# Substitutions in a minibinder against orotate phosphoribosyltransferase

The target is orotate phosphoribosyltransferase from Saccharolobus solfataricus.

Target sequence: MNFAEVLLERKLLLIGSFVLTSGKVSPYYLDLRPLPNYPEFYDIVNQAIKKAKDIPHDIIVGIATGGVPLSAFIACNLKEPMGYIRIEKKGHGTNRTLELDVKGKRVLLVDDVATTGVSIEKATLEILNGGGKVSDALVIIDRQEGASQRLEKLGVKLHSLFKISEILDELLKSDKLKDNEKKSILDYLVKNVEK

Starting binder: MNIEELVIAVAKWLQKELYPGEKIEVFLHEEEEKDGIKVYYVIVDKGETADKYSLVYDENTNEAWLGPYPYEGFNKDFIKVDLNQ

Here is the predicted structure of the unmutated complex.
């Protein structure tokens, strides 16, 4: 399976000009939330299961909402307990929303995409407060926007099935992109994706 | 207007006119071009959901119009976007 081409075909990855609330412009938009609608998701699940088997854990916890489908399929296949965490954007959390017994357990955190790692960081802290441990997180795509470095400071290793640089490189080799799109992606990769 | 300028102008207009007080991210994907008229697929990402639109942009007049997705032709349901915000 060529996952980069699947992302384009299913419109999970769009190439263009995108404005962030900060005023920054990105050459792509990536949204994996609809991925479970498509049969290609099962190939991704199989790859994630193989990764998860090699990562020590007692329970799988998905970060809502994008991480929950993948978490459920991994946990079902491995016959393991699971749960999920909803992360509030504004640091809400005076009342606990975690309905998990994580005390004394090693948690594998699962999400669909890692960007800056803030969601995974917040989920890690919630699990620590609940008496659990997090050493690893697994995502489908690492956007290489600093998540790995942020999580390393917490002792959390970020695992990914793919990196955005690998996906964009694959598209550059294809004939699926216009010349201006290729130029924009090349400029982005040089300036924004060093590690 | 180049595509980076267009995206910024459209996002400012969307924020003001359709999404006051909301945190949004806007992106454009060009669907077709004919005689200096470009049609874009517009996604407005609101976090948990996204709204979809068509944007017609005329390079010759520097005018833009927002309408329903999918694009099924320019019609009365399109509204003019003020690109000079």
């Amino acid at each position: 399976m060529n996952f980069a081409e699947v992302l384009l075909e299913r419109k999970l990855l769009l190439i263009g000009s995108f404005v962030l609330t900060s005023g920054k412009v990105s050459p792509y938009y990536l949204d994996l939330r609809p991925l479970p609608n498509y049969p290609e998701f099962y190939d991704i699940v199989n790859q994630a299961i193989k990764k998860a088997k090699d990562i020590p854990h007692d329970i799988i916890v998905g970060i809502a909402t994008g991480g929950v489908p993948l978490s459920a399929f991994i946990a079902c296949n491995l016959k393991e307990p699971m749960g999920y965490i909803r992360i509030e954007k504004k640091g809400h959390g005076t009342n606990r929303t975690l309905e998990l017994d994580v005390k004394g357990k090693r948690v594998l955190l699962v999400d669909d995409v890692a960007t800056t790692g803030v969601s995974i960081e917040k989920a890690t802290l919630e699990i620590l407060n609940g008496g659990g441990k997090v050493s690893d997180a697994l995502v489908i795509i690492d956007r290489q926007e600093g998540a790995s470095q942020r999580l390393e400071k917490l002792g959390v290793k970020l695992h990914s099935l793919f990196k955005i640089s690998e996906i964009l490189d694959e598209l550059l080799k294809s004939d699926k992109l216009k010349d201006n799109e290729k130029k924009s992606i090349l400029d982005y990769l040089v300036k924004n994706v060093e590690k | 207007m180049n595509i980076e300028e267009l995206v910024i102008a459209v996002a400012k207009w969307l924020q003001k006119e359709l999404y006051p007080g909301e945190k949004i991210e806007v992106f454009l994907h060009e669907e077709e071009e004919k005689d200096g008229i470009k049609v874009y697929y517009v996604i407005v990402d609101k976090g948990e959901t996204a709204d979809k639109y068509s944007l017609v942009y005329d390079e010759n007049t520097n005018e833009a119009w927002l309408g329903p997705y999918p694009y099924e032709g320019f019609n009365k349901d399109f509204i003019k976007v003020d690109l000079n915000q």

All structures and binding effects here are computed, and only experiments could confirm them.

## Round 1: L28Y

Q: Binder Leu28, in the first strand, forms a backbone hydrogen bond with target Ser17. What does tyrosine do here?

A: The predicted effect is neutral, so the starting design remains the reference, the best so far. Tyr28 pairs with the backbone of target Val19 instead. Main-chain pairing may matter more here than the side chain.

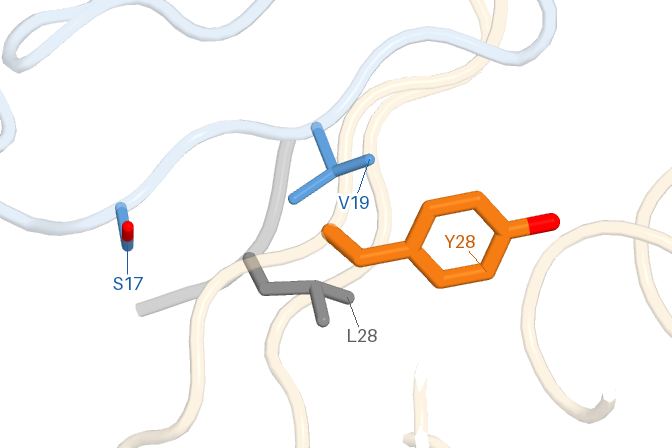
L28Y beside target Ser17 and Val19, with the old side chain gray, the new one orange and target residues blue. Here and below, any dashes link polar atoms that lie close in one sampled model; the text follows the consensus of the predictions, so the two can differ.

## Round 2: K23I

Q: Binder Lys23 sits in a loop with no lasting target contact. Does changing it to isoleucine matter?

A: Yes, the predicted effect is positive, and K23I enters the reference. Ile23 only grazes target Thr21, Lys89 and Lys90. Elsewhere, binder Glu4 and Ile8 now meet target Val25, and binder Glu25 hydrogen-bonds to the backbone of target Thr21. Removing a positive charge near the target's lysines may relieve repulsion.

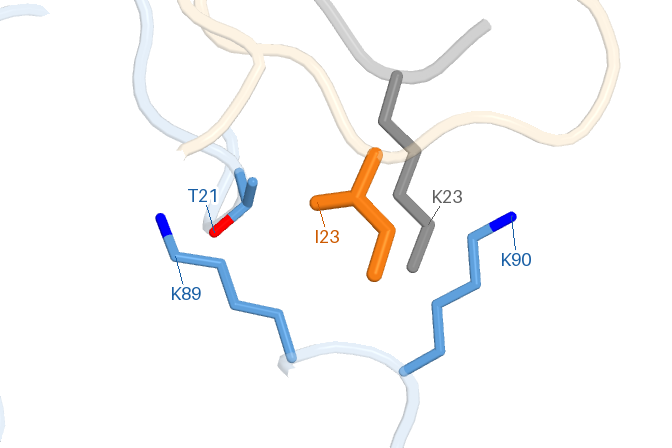
K23I with target Thr21, Lys89 and Lys90.

## Round 3: E4L+Y41R+I43F

Q: Binder Glu4, in the first helix, touches target Val25, while Tyr41 and Ile43 in the binder's second strand rest on target Leu14 and Tyr29, respectively. What if they become leucine, arginine and phenylalanine?

A: The predicted effect is strongly negative, and the reference stands. No reliable bound arrangement emerges. Added charge or bulk on the second strand could disrupt packing, but no single substitution can be blamed.

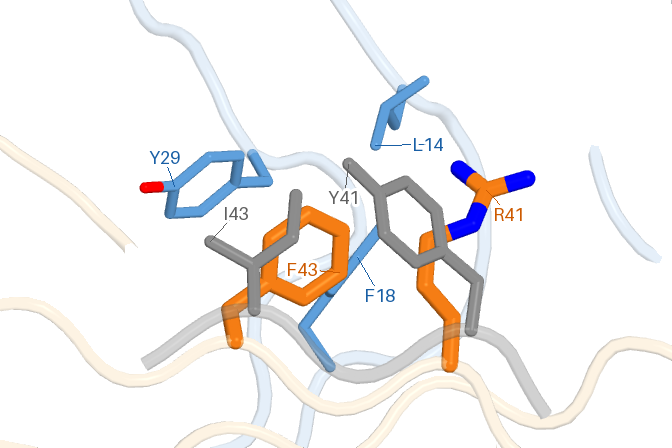
I43F and Y41R with target Leu14, Phe18 and Tyr29.

## Round 4: I23Y+E25Y+H29L

Q: Binder Ile23 skims target Thr21, Lys89 and Lys90. In the binder's first strand, Glu25 lies against target Phe18, Leu20 and Thr21, bonding to the Thr21 backbone, and His29 bonds to the backbone of target Ile15. How do two tyrosines and a leucine fare?

A: They have a large negative predicted effect and are dropped. The binder cannot be placed with confidence. Losing side chains that hydrogen-bond to the target backbone is one possible cause.

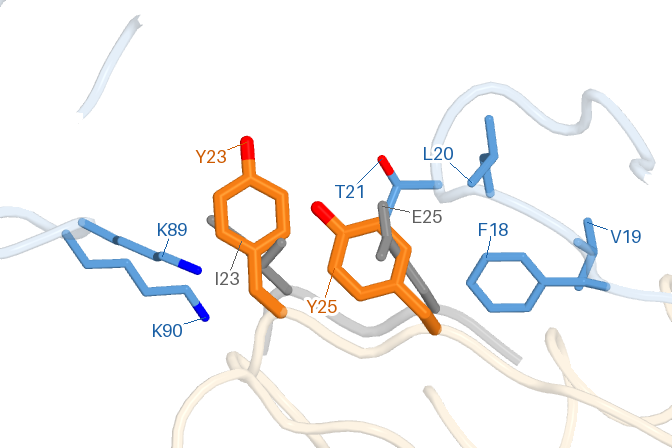
E25Y and I23Y with target Phe18, Leu20, Thr21, Lys89 and Lys90.

## Round 5: I23D

Q: Binder Ile23 has only marginal contact with target Thr21, Lys89 and Lys90. What happens with an acidic side chain?

A: Predicted binding is about the same, and Ile23 stays. Asp23 makes no persistent contact. Since aspartate and isoleucine serve equally, the gain in round 2 probably owes more to removing lysine than to adding a hydrophobic group.

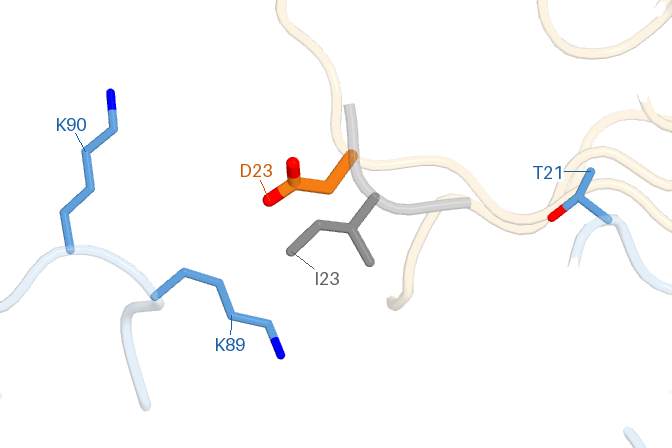
I23D with target Thr21, Lys89 and Lys90.

## Round 6: I24V

Q: The binder's next loop residue, Ile24, brushes target Thr21. What follows from shortening it to valine?

A: The predicted effect is negligible, leaving the reference unchanged. Val24 brushes the same threonine, and binder Ile23 settles against it. The missing carbon apparently contributes little at this fringe.

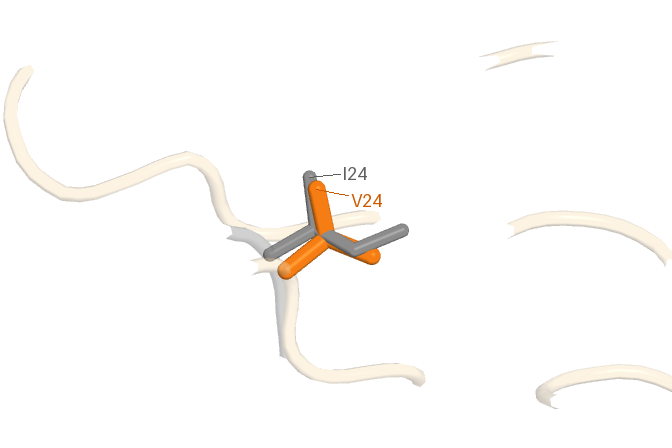
I24V, with no target residue near enough to be drawn.

## Round 7: V26Y

Q: Binder Val26, in the first strand, pairs its backbone with that of target Val19. How does tyrosine compare?

A: Its predicted effect is negative, so valine stays. Tyr26 leans on target Thr21, and the backbone bond disappears. Binder Ile3, Ile8 and Phe27 also lose contact with target Ser17, Val25 and Ile15, respectively. Compact, β-branched valine suits a strand, whereas a large ring may push this one out of alignment.

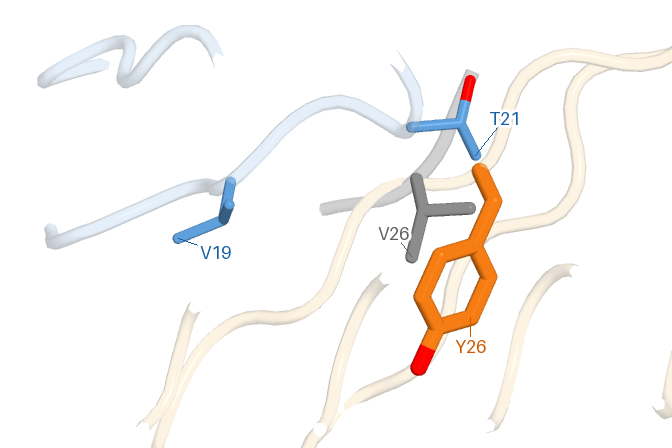
V26Y with target Val19 and Thr21.

## Round 8: E48W

Q: Binder Glu48, in a loop, bonds through its backbone to target Arg33 and forms a salt bridge with target Arg86. What does tryptophan bring?

A: A neutral predicted effect, and it is not kept. Trp48 only lightly meets target Arg33 and Thr65. The binder shifts, and its first helix trades contacts with target Ser17 and Val25 for new ones along Val19, Leu20 and Thr21. The salt bridge seems dispensable, or the shift compensates.

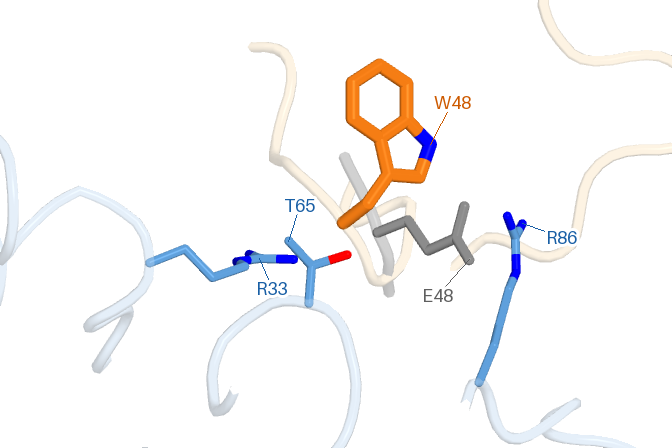
E48W with target Arg33, Thr65 and Arg86.

## Round 9: I43E+D45V+G47S

Q: Binder Ile43 and Asp45, in the second strand, both touch target Tyr29. Asp45 also hydrogen-bonds to it and pairs with the charge of target Arg33, which bonds to the backbone of binder loop residue Gly47. What if these three become glutamate, valine and serine?

A: The reference holds, because the predicted effect is strongly negative. There is no dependable model of the complex. A charge at the hydrophobic position 43 could be costly, though this round cannot separate the substitutions.

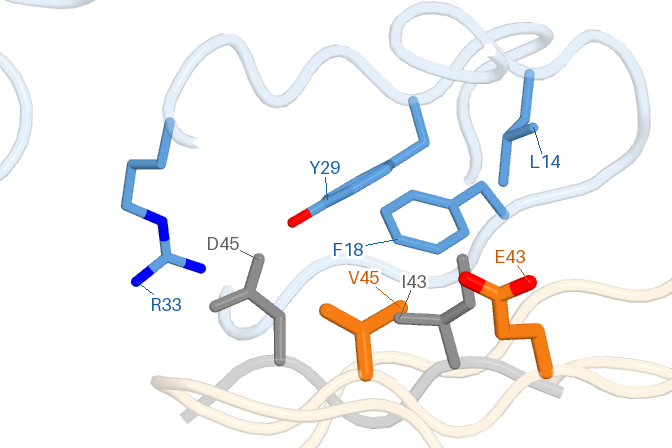
D45V and I43E with target Leu14, Phe18, Tyr29 and Arg33.

## Round 10: V7S

Q: Binder Val7, in the first helix, sits against target Ser17 and Val19. What comes of a small, polar serine?

A: A large positive predicted effect, and V7S joins K23I in the reference. Ser7 hydrogen-bonds to target Ser17, and binder Ala11 reaches target Val19. A hydroxyl plausibly suits the target serine better, and the smaller size may let the helix settle. The gain comes although target Arg33 loses its salt bridge to binder Asp45 and its bond to binder Gly47, and binder Glu48 nears the like-charged target Glu88.

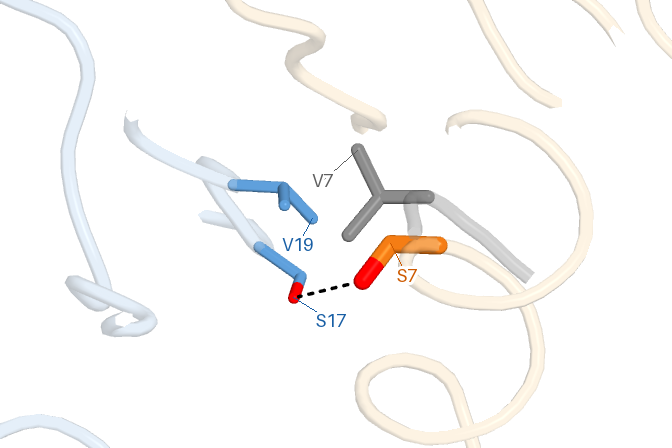
V7S with target Ser17 and Val19.

## Round 11: E25V+V26Y+I43F

Q: Binder Glu25 engages target Phe18, Leu20 and Thr21, binder Val26 pairs with target Val19, and binder Ile43 touches target Tyr29. How do valine, tyrosine and phenylalanine do in their places?

A: Together their predicted effect is strongly negative, and none is retained. The binding geometry is too uncertain to read. V26Y is unfavorable alone in round 7, so it probably contributes, but the share of the others is unknown.

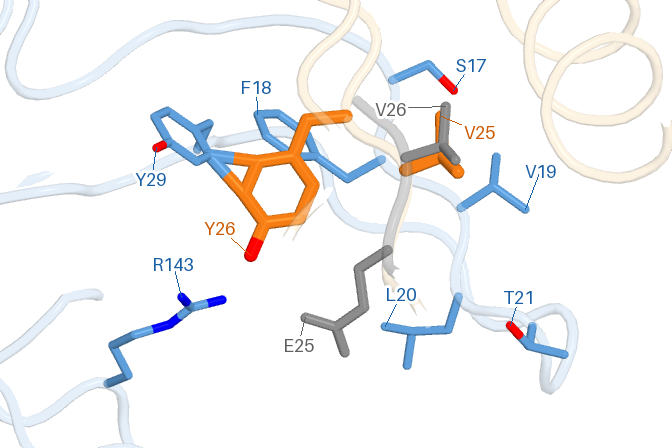
E25V and V26Y with target Phe18, Val19, Leu20 and Thr21.

## Round 12: A11K+F27A+I43V

Q: Binder Ala11, in the first helix, touches target Val19. Binder Phe27, in the first strand, spreads over target Leu14 through Phe18, Tyr28 and Tyr29, and binder Ile43 also meets Tyr29. What results from lysine, alanine and valine?

A: The predicted effect is positive, and all three pass into the reference. Binder Lys11 keeps the Val19 contact and hydrogen-bonds to the backbone of target Leu20. Ala27 touches target Phe18 and Tyr29, and Val43 still meets Tyr29. Binder Tyr41 reaches the target's own Lys11, and binder Asp45 regains its bridge to target Arg33 while nearing the like-charged target Asp31. The new bond or a less crowded fit may help, but neither is isolated.

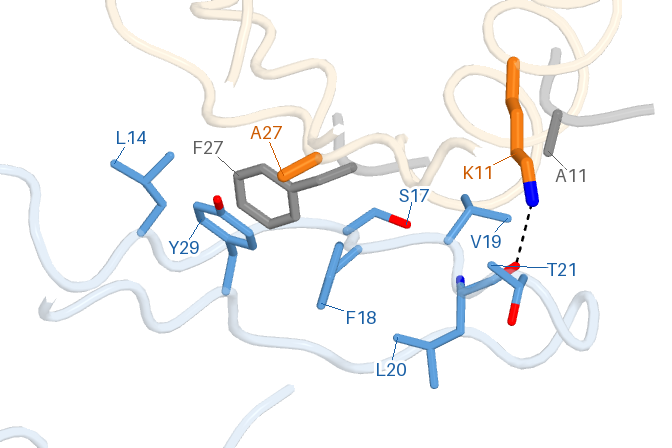
F27A and A11K with target Leu14, Phe18, Val19, Leu20 and Tyr29.

## Round 13: V26M+A27Q+H29E

Q: Along the binder's first strand, Val26 pairs with target Val19, Ala27 meets target Phe18 and Tyr29, and His29 touches target Leu14 and bonds to the Ile15 backbone. What about methionine, glutamine and glutamate?

A: A large negative predicted effect rules them out. Met26 keeps the pairing, Gln27 adds bonds to the backbones of target Leu14 and Phe18, and Glu29 adds a salt bridge to target Lys11. Binder Lys11 loses its bond to target Leu20, but the contacts do not explain so large a drop.

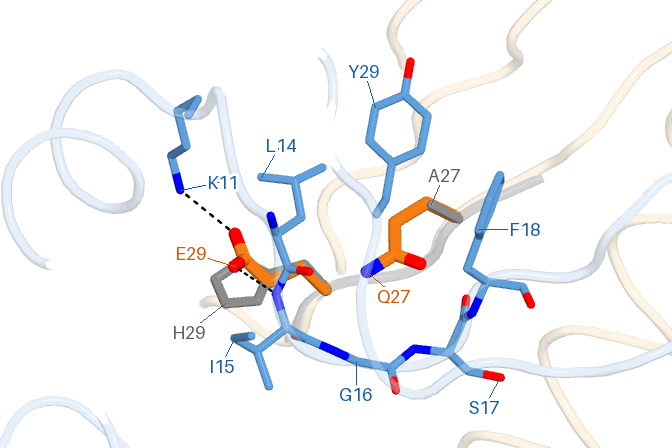
A27Q and H29E with target Lys11, Leu14, Ile15, Phe18 and Tyr29.

## Round 14: V26R

Q: Binder Val26 holds target Val19 through the main chain. What does a long, charged arginine do there?

A: The predicted effect is strongly negative, and valine remains. Arg26 loses the pairing and scarcely reaches target Val19 and Leu20. Binder Ser7 loses its bond to target Ser17, while binder Ile8 and Glu25 part from target Val25 and Phe18. As with tyrosine, a larger residue seems to unseat both strand and helix.

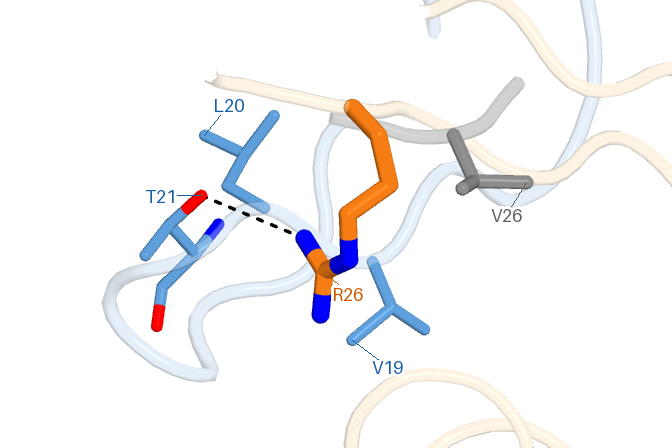
V26R with target Val19, Leu20 and Thr21.

## Round 15: I3T

Q: Binder Ile3, early in the first helix, covers target Gly16 and Ser17. How does threonine compare?

A: Threonine has a negative predicted effect, so Ile3 is retained. Thr3 keeps only a faint contact with Ser17. Isoleucine's longer nonpolar side chain probably covers the backbone around the target glycine better.

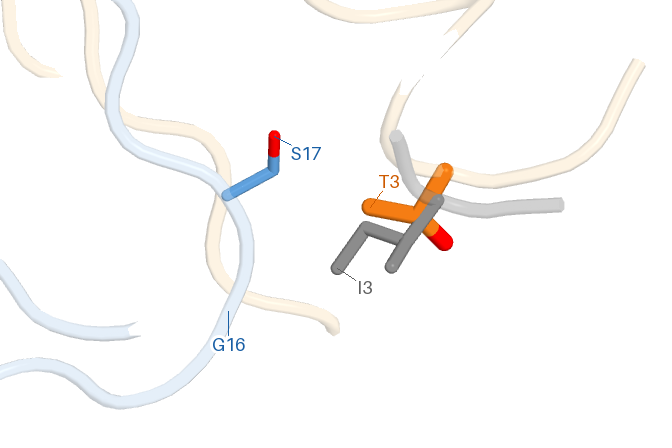
I3T with target Gly16 and Ser17.

## Round 16: D45V

Q: Binder Asp45 bonds to target Tyr29, bridges to target Arg33 and lies near target Asp31. What happens with valine alone?

A: The predicted effect is neutral, and the reference keeps aspartate. Val45 still rests on Tyr29, and binder Ile23 gains packing with target Thr21. Binder Gly47 loses its bond to Arg33, and binder Glu30 trades its salt bridge with target Lys178 for simple contact. Relief of repulsion from Asp31 may offset the lost bonds. D45V alone seems unlikely to explain round 9, although the background differs.

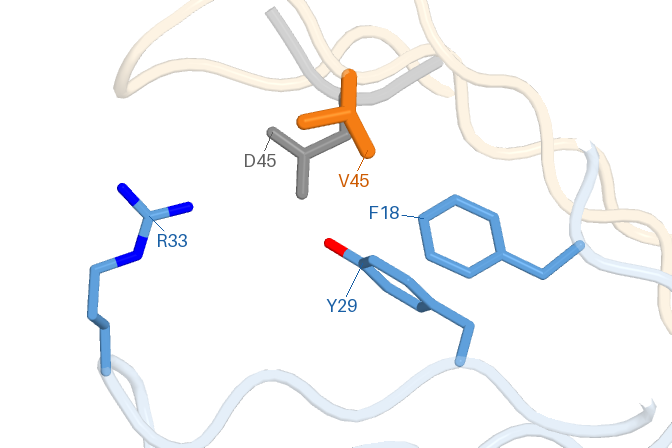
D45V with target Phe18, Tyr29 and Arg33.

## Round 17: E4D+E30D+E48L

Q: Binder Glu4 touches target Val25, Glu30 in the binder's first strand holds target Lys178 by a backbone bond and a salt bridge, and binder Glu48 bonds through its backbone to target Arg33. What do two aspartates and a leucine change?

A: The predicted effect is negative, and the set is discarded. Those contacts all survive, and Asp4 adds a hydrogen bond to target Ser17, so the contacts leave the decline unexplained.

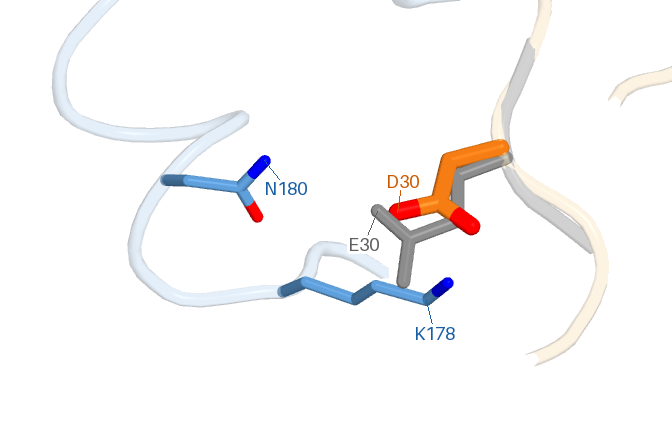
E30D with target Lys178 and Asn180.

## Round 18: E4K

Q: Binder Glu4 lies against target Val25. Does reversing its charge with lysine matter?

A: Predicted binding is essentially unchanged, and Glu4 stays. Lys4 makes the same contact, probably through the hydrocarbon stretch that both side chains share.

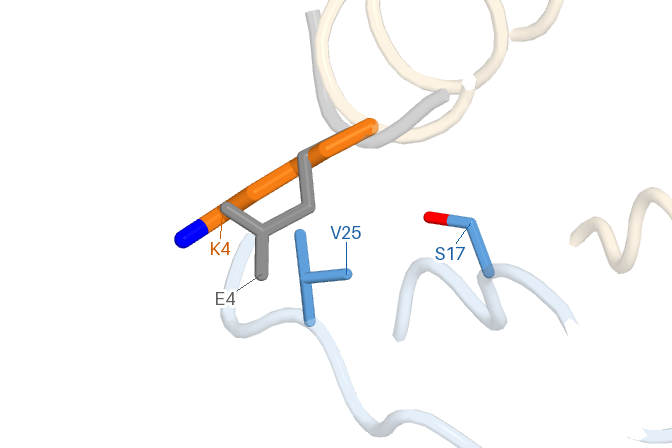
E4K with target Ser17 and Val25.

## The resulting design

The best design carries V7S+A11K+K23I+F27A+I43V. Against the start, the predicted effect is strongly positive, and the interface is modelled with confidence.

Final binder: MNIEELSIAVKKWLQKELYPGEIIEVALHEEEEKDGIKVYYVVVDKGETADKYSLVYDENTNEAWLGPYPYEGFNKDFIKVDLNQ

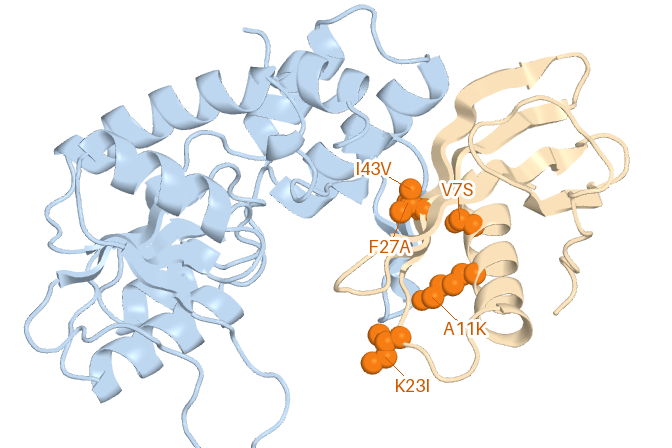
The whole final complex, with the target pale blue, the binder pale orange and side chains that differ from the start as orange spheres.

## What this target wants from a binder

The predictions favor a binder strand whose positions 26 and 28 pair with the backbones of target Val19 and Ser17. Compact valine is preferred at 26, while 28 accepts leucine or tyrosine. Binder Glu25 and His29 add polar bonds to the target backbone. Small nonpolar residues at 27 and 43 suit target Tyr29, at least alongside binder Lys11.

On the helix, they favor a small hydroxyl at 7 for target Ser17 and a sizeable hydrophobic residue at 3 over target Gly16. Binder positions 4, 24, 45 and 48 tolerate the single substitutions tried.

They argue against bulk at 26, lysine at 23 and threonine at 3. Combinations placing phenylalanine or glutamate at 43 also fare poorly, though neither is tested alone. Extra hydrogen bonds and salt bridges do not by themselves ensure better predicted binding.